Binder substitutions against a DUF7673 domain-containing protein

The target is a DUF7673 domain-containing protein from Pseudomonadota.

Target sequence: MRRLIVIAKGNTGQSRSVADFLLAWWNAGSCGSFDMTTLWAVDGAITDDMVAVFRLIADRHEYPTAYGLGPDFEKIVAEWRPELLKN

Starting minibinder sequence: NNFAAAANGLSVAEALEILASSEAMFKDVKTNFEKLKKVVKDKKIIKEIEKRLKKIEKDIEKVKKGEGSVIDVQKAIDNLYFDVMVTMKRAEQ

In silico complex, binder last:
Amino acid sequence: MRRLIVIAKGNTGQSRSVADFLLAWWNAGSCGSFDMTTLWAVDGAITDDMVAVFRLIADRHEYPTAYGLGPDFEKIVAEWRPELLKN
Amino acid sequence: NNFAAAANGLSVAEALEILASSEAMFKDVKTNFEKLKKVVKDKKIIKEIEKRLKKIEKDIEKVKKGEGSVIDVQKAIDNLYFDVMVTMKRAEQ
């Protein structure tokens, strides 16, 4: 999970895809859902990490904040959903 | 007694775990709300968040009595955490 967070804080197209994935886990209502076809444009190592997180989500009914990841996910919101933070 | 857990396919052990983590997160939300009150001047926003906090407190007590839904409480807490974070960041800009 930590590798994906580092990638999501970057500024590449794959960074956007990872951010979309992680933010859909936290709050799809506010941040949007994840389009599955974006998997066609990410590296296999990223896909492997996404599958591991997907398994974690299926196995434990918890949001990212339960893992102490609140500050990291807040930064991802600031980077990739800046419109939510505008007045 | 814990039919809220059974109604969502959760074991009693899973439901108790979620309740414990949810209560810990709710404490963090309340701490963040105290910080929010120092930077947000709009009293309508503060009042709305206070209503949500009170409803969550009532719903936690219902779940402890085996009523309601632990998953719904968890979701309400997560949504409020998110909304408090957004509100604070907007005020700090």
């Amino acid at each position: 999970m930590r590798r994906l967070i580092v990638i999501a804080k970057g500024n590449t197209g794959q960074s956007r895809s990872v951010a979309d994935f992680l933010l859909a886990w936290w709050n799809a209502g506010s941040c949007g859902s994840f389009d599955m076809t974006t998997l066609w444009a990410v590296d296999g190592a990223i896909t492997d990490d996404m599958v591991a997180v997907f398994r974690l989500i299926a196995d434990r009914h918890e949001y990212p904040t339960a893992y102490g990841l609140g500050p990291d996910f807040e930064k991802i919101v600031a980077e990739w959903r800046p419109e939510l933070l505008k007045n | 007694n814990n039919f809220a857990a059974a109604a969502n396919g959760l074991s009693v052990a899973e439901a108790l775990e979620i309740l414990a983590s949810s209560e810990a997160m709710f404490k963090d939300v309340k701490t963040n709300f105290e910080k929010l009150k120092k930077v947000v001047k709009d009293k309508k926003i503060i009042k709305e968040i206070e209503k949500r906090l009170k409803k969550i407190e009532k719903d936690i007590e219902k779940v402890k009595k085996g009523e309601g839904s632990v998953i719904d409480v968890q979701k309400a807490i997560d949504n409020l955490y998110f909304d408090v974070m957004v509100t604070m960041k907007r005020a700090e800009q």

All structures and binding outcomes here are computed predictions, not laboratory measurements.

Trial 1. Is the binder substitution Arg90→Asn predicted to be affinity-enhancing, affinity-reducing or neutral relative to the starting design, the current lead? Result: Affinity-reducing, by prediction. Near the end of the binder's fourth helix, Arg90 lies against target Leu85 and Lys86 and hydrogen-bonds to the backbone of target Leu84 and Lys86. Asparagine still touches Leu85 and bonds to Lys86, but loses the Leu84 bond and the packing against Lys86. It is probably too short to span this stretch, and a new contact between binder Phe82 and target Val77 does not compensate.

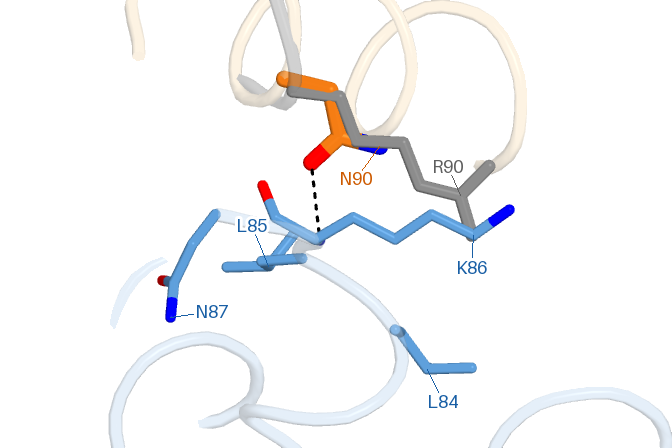
Arg90→Asn beside target Leu84, Leu85, Lys86 and Asn87, with the old side chain gray, the new one orange and target residues blue. Only one of the repeated predictions is pictured each time, with dashes for its possible hydrogen bonds; a bond that most other predictions lack is treated as absent in the text.

Trial 2. How does Phe82→Gln affect the binder compared with the current lead? Result: It probably underperforms the lead by a wide margin. Binder Phe82, on the fourth helix, nestles among target Trp26, Asn27, Ser30, Cys31 and Leu84. With glutamine, no reliable bound arrangement emerges, so there are no new contacts to compare. A flexible polar side chain is likely a poor replacement for a broad, hydrophobic ring in this site.

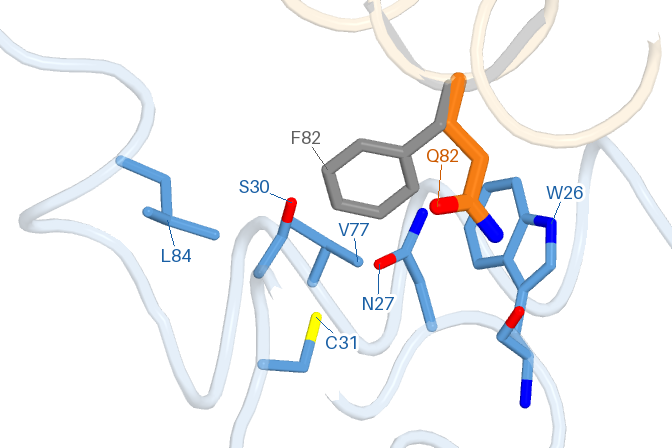
Phe82→Gln, with the variant laid onto the earlier design's pose, among target Trp26, Asn27, Ser30, Cys31, Val77 and Leu84.

Trial 3. Does Gln74→Val/Asp78→Tyr hurt or help predicted binding? Result: It hurts severely. On the binder's fourth helix, Gln74 hydrogen-bonds to target His61 and Glu62, Asp78 bonds to target Trp26, and both rest against target Tyr63. The variant cannot be placed on the target with confidence. Valine has no hydrogen-bonding side chain and tyrosine is much bulkier than aspartate, so either could be responsible.

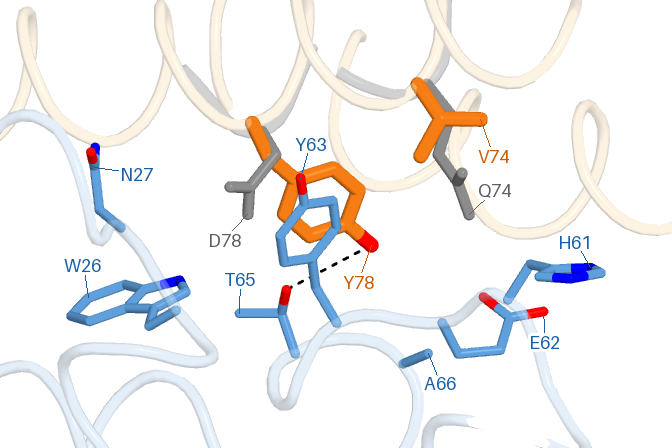
Gln74→Val/Asp78→Tyr with target Trp26, Asn27, His61, Glu62, Tyr63, Thr65 and Ala66.

Trial 4. True or false: compared with the current lead, Met85→Phe changes predicted binding very little? Result: False; predicted binding improves. Binder Met85, on the fourth helix, touches target Trp26 and Glu74. In this model phenylalanine meets target Glu74, Val77 and Leu85 instead. Its ring probably covers this nonpolar patch more fully, outweighing the loss of binder Asn79's hydrogen bond to target Asn27 and binder Phe82's contact with target Leu84. This variant becomes the current lead.

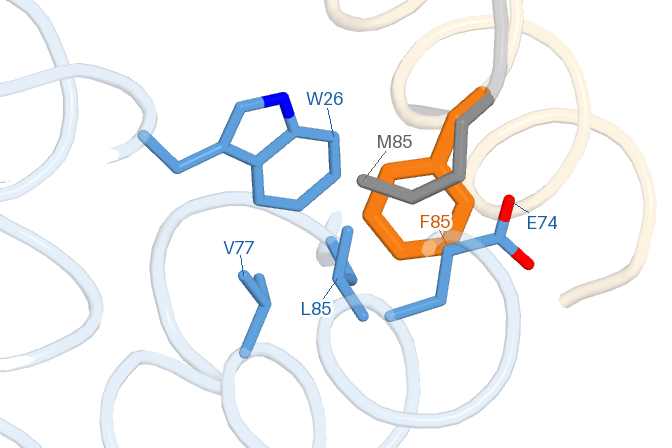
Met85→Phe with target Trp26, Glu74, Val77 and Leu85.

Trial 5. Does Gln74→His/Asp78→Asn weaken predicted binding? Result: No, it is predicted to strengthen it. Binder His74 keeps glutamine's hydrogen bond to the backbone of target His61 and its contact with target Tyr63, but drops the other bonds to His61 and Glu62. Binder Asn78 still touches Tyr63 and bonds to target Trp26, trading aspartate's bond to target Thr65 for one to the Trp26 backbone. Unlike aspartate, an amide can donate a hydrogen bond, which may suit this spot.

Elsewhere, binder Phe82 regains target Leu84, while binder Ile71 leaves target His61 and binder Tyr81 loses its bond to target Glu74. These mixed changes do not fully explain the gain, and neither substitution can be credited alone. Both join Phe85 in the current lead.

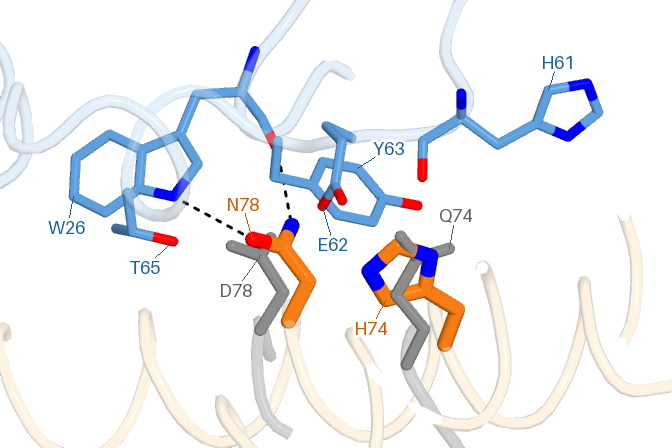
Gln74→His/Asp78→Asn with target Trp26, His61, Glu62, Tyr63 and Thr65.

Trial 6. Would you expect Asn78→Leu/Asp83→Glu to loosen the binder's hold on the target? Result: Yes, the modelled hold loosens greatly. Binder Leu78 fits against target Trp26, Asn27 and Tyr63 but cannot make asparagine's hydrogen bonds to Trp26. Binder Asp83, on the same helix, only grazes target Ser30, and glutamate there makes no lasting contact. The missing bonds are the likelier cause, though the pair does not isolate them.

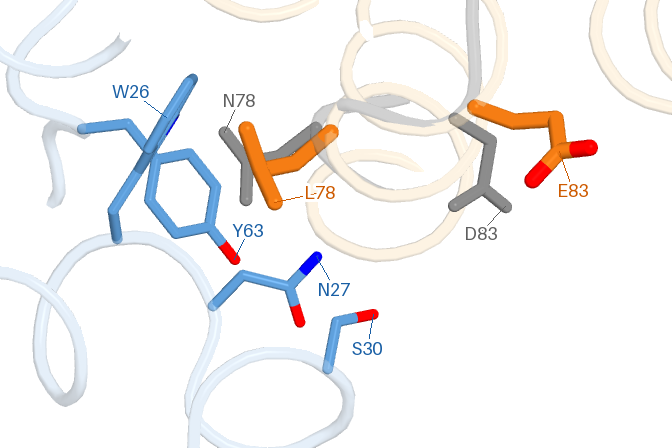
Asn78→Leu/Asp83→Glu with target Trp26, Asn27, Ser30 and Tyr63.

Trial 7. Is Phe85→Leu predicted to be affinity-enhancing, affinity-reducing or neutral? Result: Affinity-reducing in the model. In the current lead, binder Phe85 reaches target Trp26, Glu74, Val77 and Leu85. Leucine retains only Trp26 and Glu74, the same partners methionine had. Hydrophobicity alone seems insufficient without the breadth of a ring.

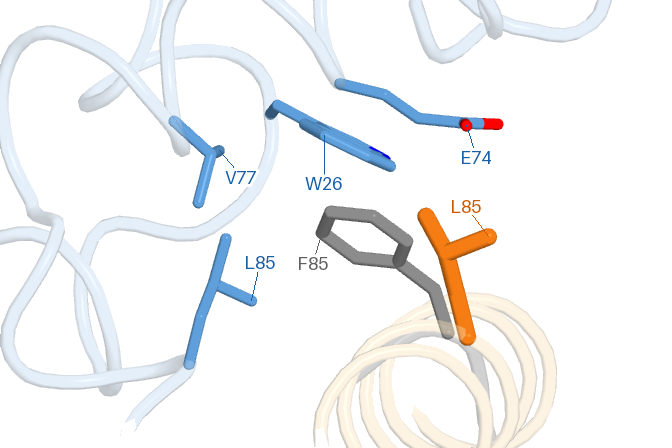
Phe85→Leu with target Trp26, Glu74, Val77 and Leu85.

Trial 8. How does Arg90→Leu compare with the current lead? Result: It probably underperforms the lead. Binder Leu90 preserves the contacts with target Leu85 and Lys86 but gives up the backbone hydrogen bonds to target Leu84 and Lys86. Together with the asparagine variant, this suggests that the position needs both arginine's length and its hydrogen-bonding tip.

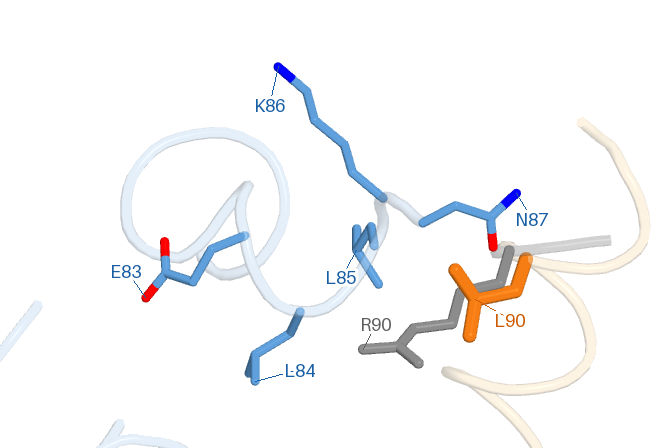
Arg90→Leu with target Glu83, Leu84, Leu85, Lys86 and Asn87.

Trial 9. Does Lys75→Phe hurt or help predicted binding? Result: Neither. Binder Lys75, on the fourth helix, only brushes target Tyr63, and phenylalanine does the same. The position seems too peripheral for a ring to find useful packing, and the lead keeps lysine.

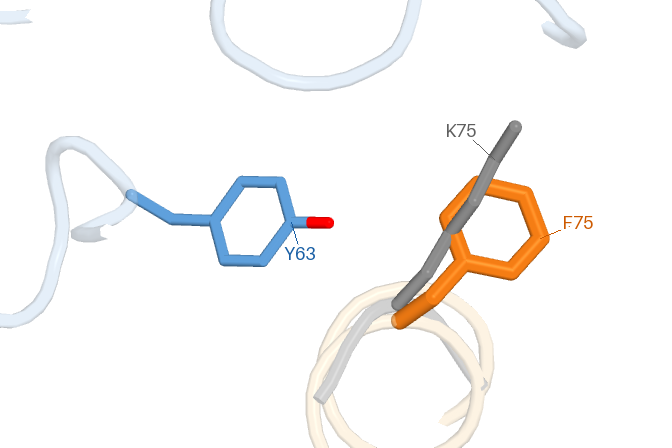
Lys75→Phe beside target Tyr63.

Trial 10. True or false: Ser21→Lys changes predicted binding very little? Result: False; predicted binding deteriorates. Ser21, on the binder's second helix, hydrogen-bonds to target Glu62. Lysine lies along Glu62, forms a salt bridge with it and bonds to the backbone of target Arg60, but also brings its positive charge near that arginine's. Repulsion, or the cost of fixing a long side chain in place, may outweigh the added interactions.

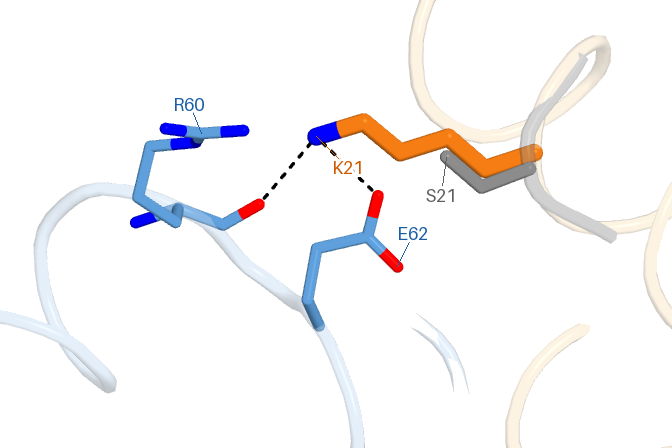
Ser21→Lys with target Arg60 and Glu62.

Trial 11. Does Lys75→Arg weaken predicted binding? Result: No, predicted binding looks essentially unaffected. Like lysine, binder Arg75 keeps a positive charge and makes only glancing contact with target Tyr63. This again suggests a position that contributes little, and the current lead stands.

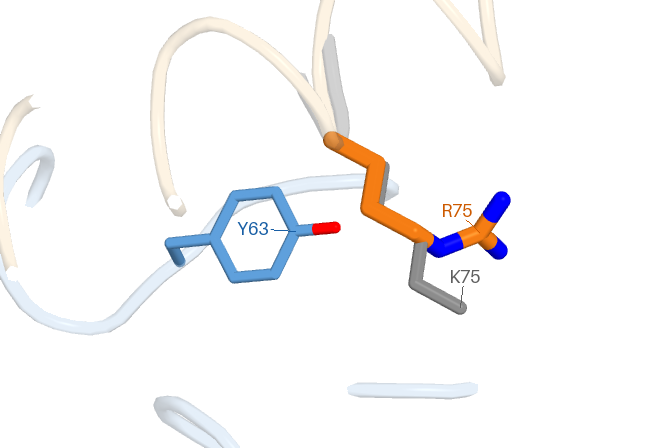
Lys75→Arg beside target Tyr63.

Trial 12. Would you expect Ser21→Arg/Phe82→His to loosen the binder's hold? Result: Yes, it is predicted to loosen drastically. In the current lead, binder Ser21 bonds to target Glu62, and binder Phe82 contacts target Trp26, Asn27, Ser30, Cys31, Val77 and Leu84. The variant yields no dependable bound structure. Histidine is smaller and more polar than phenylalanine, while arginine may share lysine's difficulty near target Arg60. Both positions have already proved sensitive, so the blame cannot be divided.

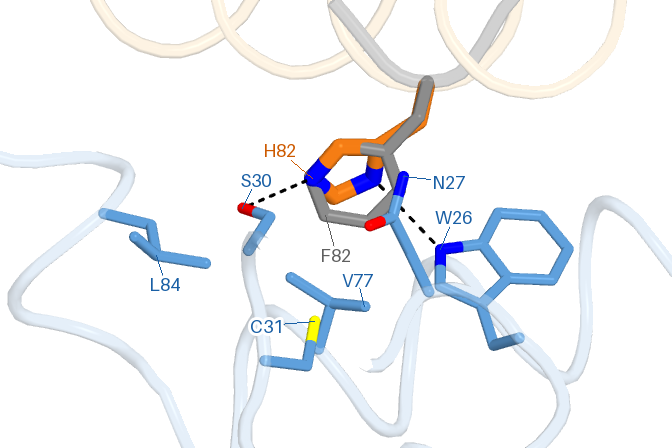
Phe82→His among target Trp26, Asn27, Ser30, Cys31, Val77 and Leu84.

Trial 13. Is Phe85→Tyr/Lys89→Ile predicted to be affinity-enhancing, affinity-reducing or neutral? Result: Affinity-reducing, as computed. Binder Tyr85 keeps the contacts with target Glu74, Val77 and Leu85 and adds a hydrogen bond to the Glu74 backbone, but loses target Trp26. One helical turn along, binder Ile89 touches target Leu85 just as lysine does. The hydroxyl may draw the ring away from Trp26, although the substitution at 89 could also matter.

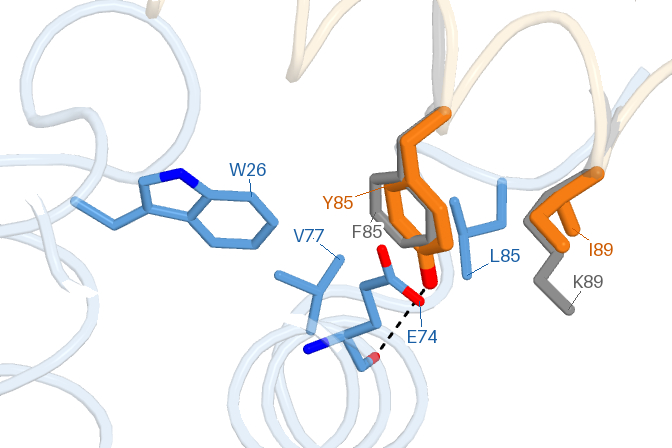
Phe85→Tyr/Lys89→Ile with target Trp26, Glu74, Val77 and Leu85.

Trial 14. How does His74→Thr compare with the current lead? Result: It probably falls short of the lead. Binder Thr74 still meets target Tyr63 but lacks the hydrogen bond to the backbone of target His61. Both glutamine and histidine make that bond, so threonine is likely too short. Binder Ile71 regains contact with His61 without making up the difference.

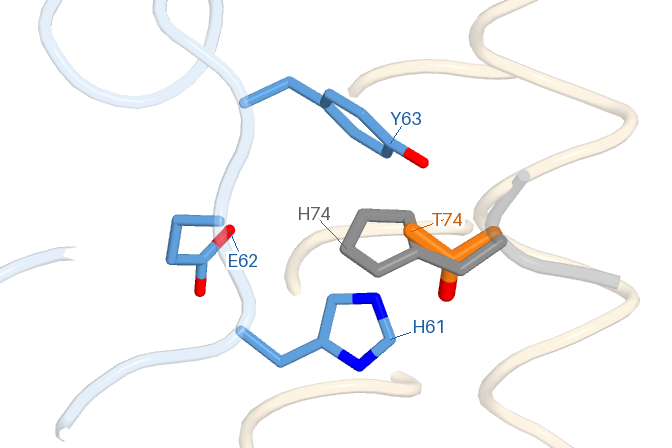
His74→Thr with target His61, Glu62 and Tyr63.

Trial 15. Does Phe85→Pro hurt or help predicted binding? Result: It hurts badly. Binder Pro85 keeps no stable contact with target Trp26, Glu74, Val77 or Leu85, and binder Tyr81 also loses Trp26. Besides removing the aromatic ring, proline lacks the backbone hydrogen that a helix needs, so it may distort the main binding helix.

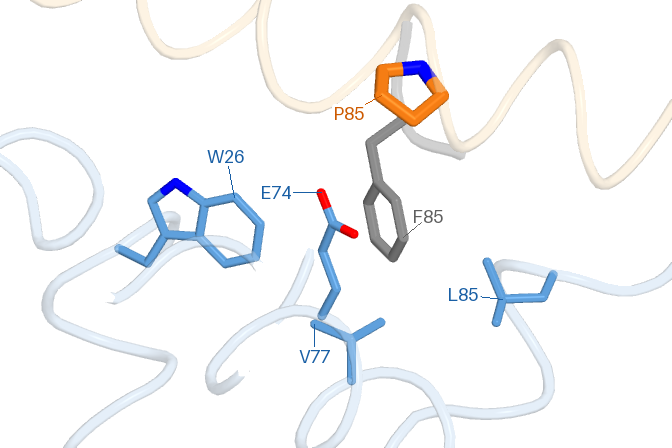
Phe85→Pro with target Trp26, Glu74, Val77 and Leu85.

Trial 16. True or false: Phe82→Tyr/Gln93→Tyr changes predicted binding very little? Result: False; predicted binding deteriorates sharply. Binder Tyr82 stays against target Trp26, Asn27, Ser30 and Cys31 but loses target Val77 and Leu84. At the binder's tail, Gln93 only skims target Leu85 and Asn87, and tyrosine skims these and Lys86. A hydroxyl poorly tolerated at the nonpolar end of the Phe82 site is the likelier explanation, but it is not tested alone.

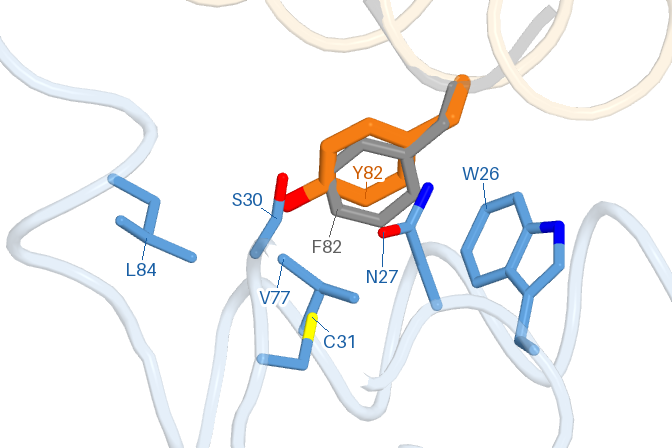
Phe82→Tyr among target Trp26, Asn27, Ser30, Cys31, Val77 and Leu84.

Trial 17. Does Ile18→Pro/Ser21→Asn weaken predicted binding? Result: Yes, it does in the model. On the binder's second helix, Ile18 rests against target His61, whereas proline has no consistent target contact. Binder Asn21 keeps serine's hydrogen bond to target Glu62 and also leans against it, and binder His74 gains a bond to Glu62. The lost packing or a helix disturbed by proline may explain the decline, though asparagine is not ruled out.

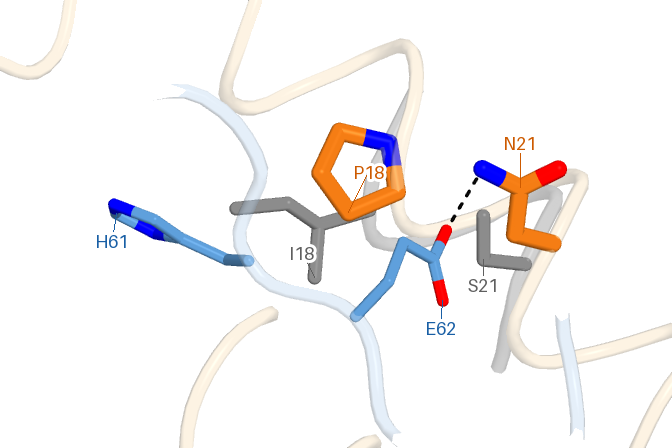
Ile18→Pro/Ser21→Asn with target His61 and Glu62.

The best design overall is the one from trial 5, carrying Gln74→His/Asp78→Asn/Met85→Phe. It is predicted to bind far better than the starting design, with a confidently modelled interface.

Final binder sequence: NNFAAAANGLSVAEALEILASSEAMFKDVKTNFEKLKKVVKDKKIIKEIEKRLKKIEKDIEKVKKGEGSVIDVHKAINNLYFDVFVTMKRAEQ

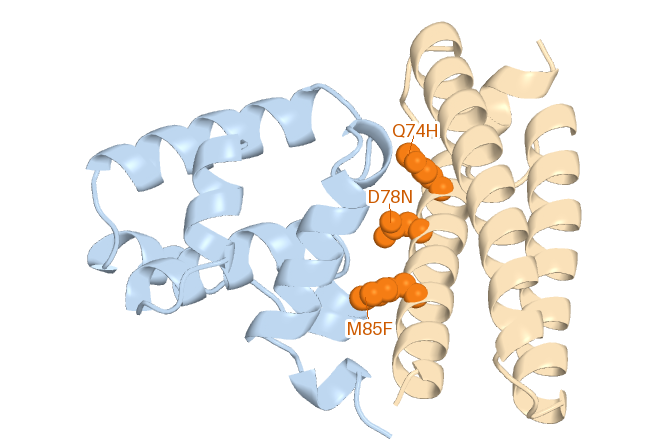
The whole final complex, with the target pale blue, the binder pale orange and the side chains that differ from the start as orange spheres.

The predictions favor an aromatic center on the binder's fourth helix. Phenylalanine at 82 fills the site between target Trp26, Cys31, Val77 and Leu84, and phenylalanine at 85 spans target Trp26, Glu74, Val77 and Leu85. Binder Tyr81 and Val86 add packing nearby, though neither is varied.

Around that center, the predictions favor side chains that hydrogen-bond to the target's backbone: binder His74 to target His61, binder Asn78 to target Trp26, and binder Arg90 to target Leu84 and Lys86. On the second helix, they favor keeping Ile18 against target His61 and the small, polar Ser21 beside target Glu62. Binder position 75 accepts lysine, arginine or phenylalanine about equally.

They disfavor polar replacements at binder position 82, smaller side chains at 85, short ones at 74 and 90, a positive charge at 21, and proline in the binding helices. On the weaker evidence of paired substitutions, they also argue against tyrosine at 82 or 85 and against leucine or tyrosine at 78.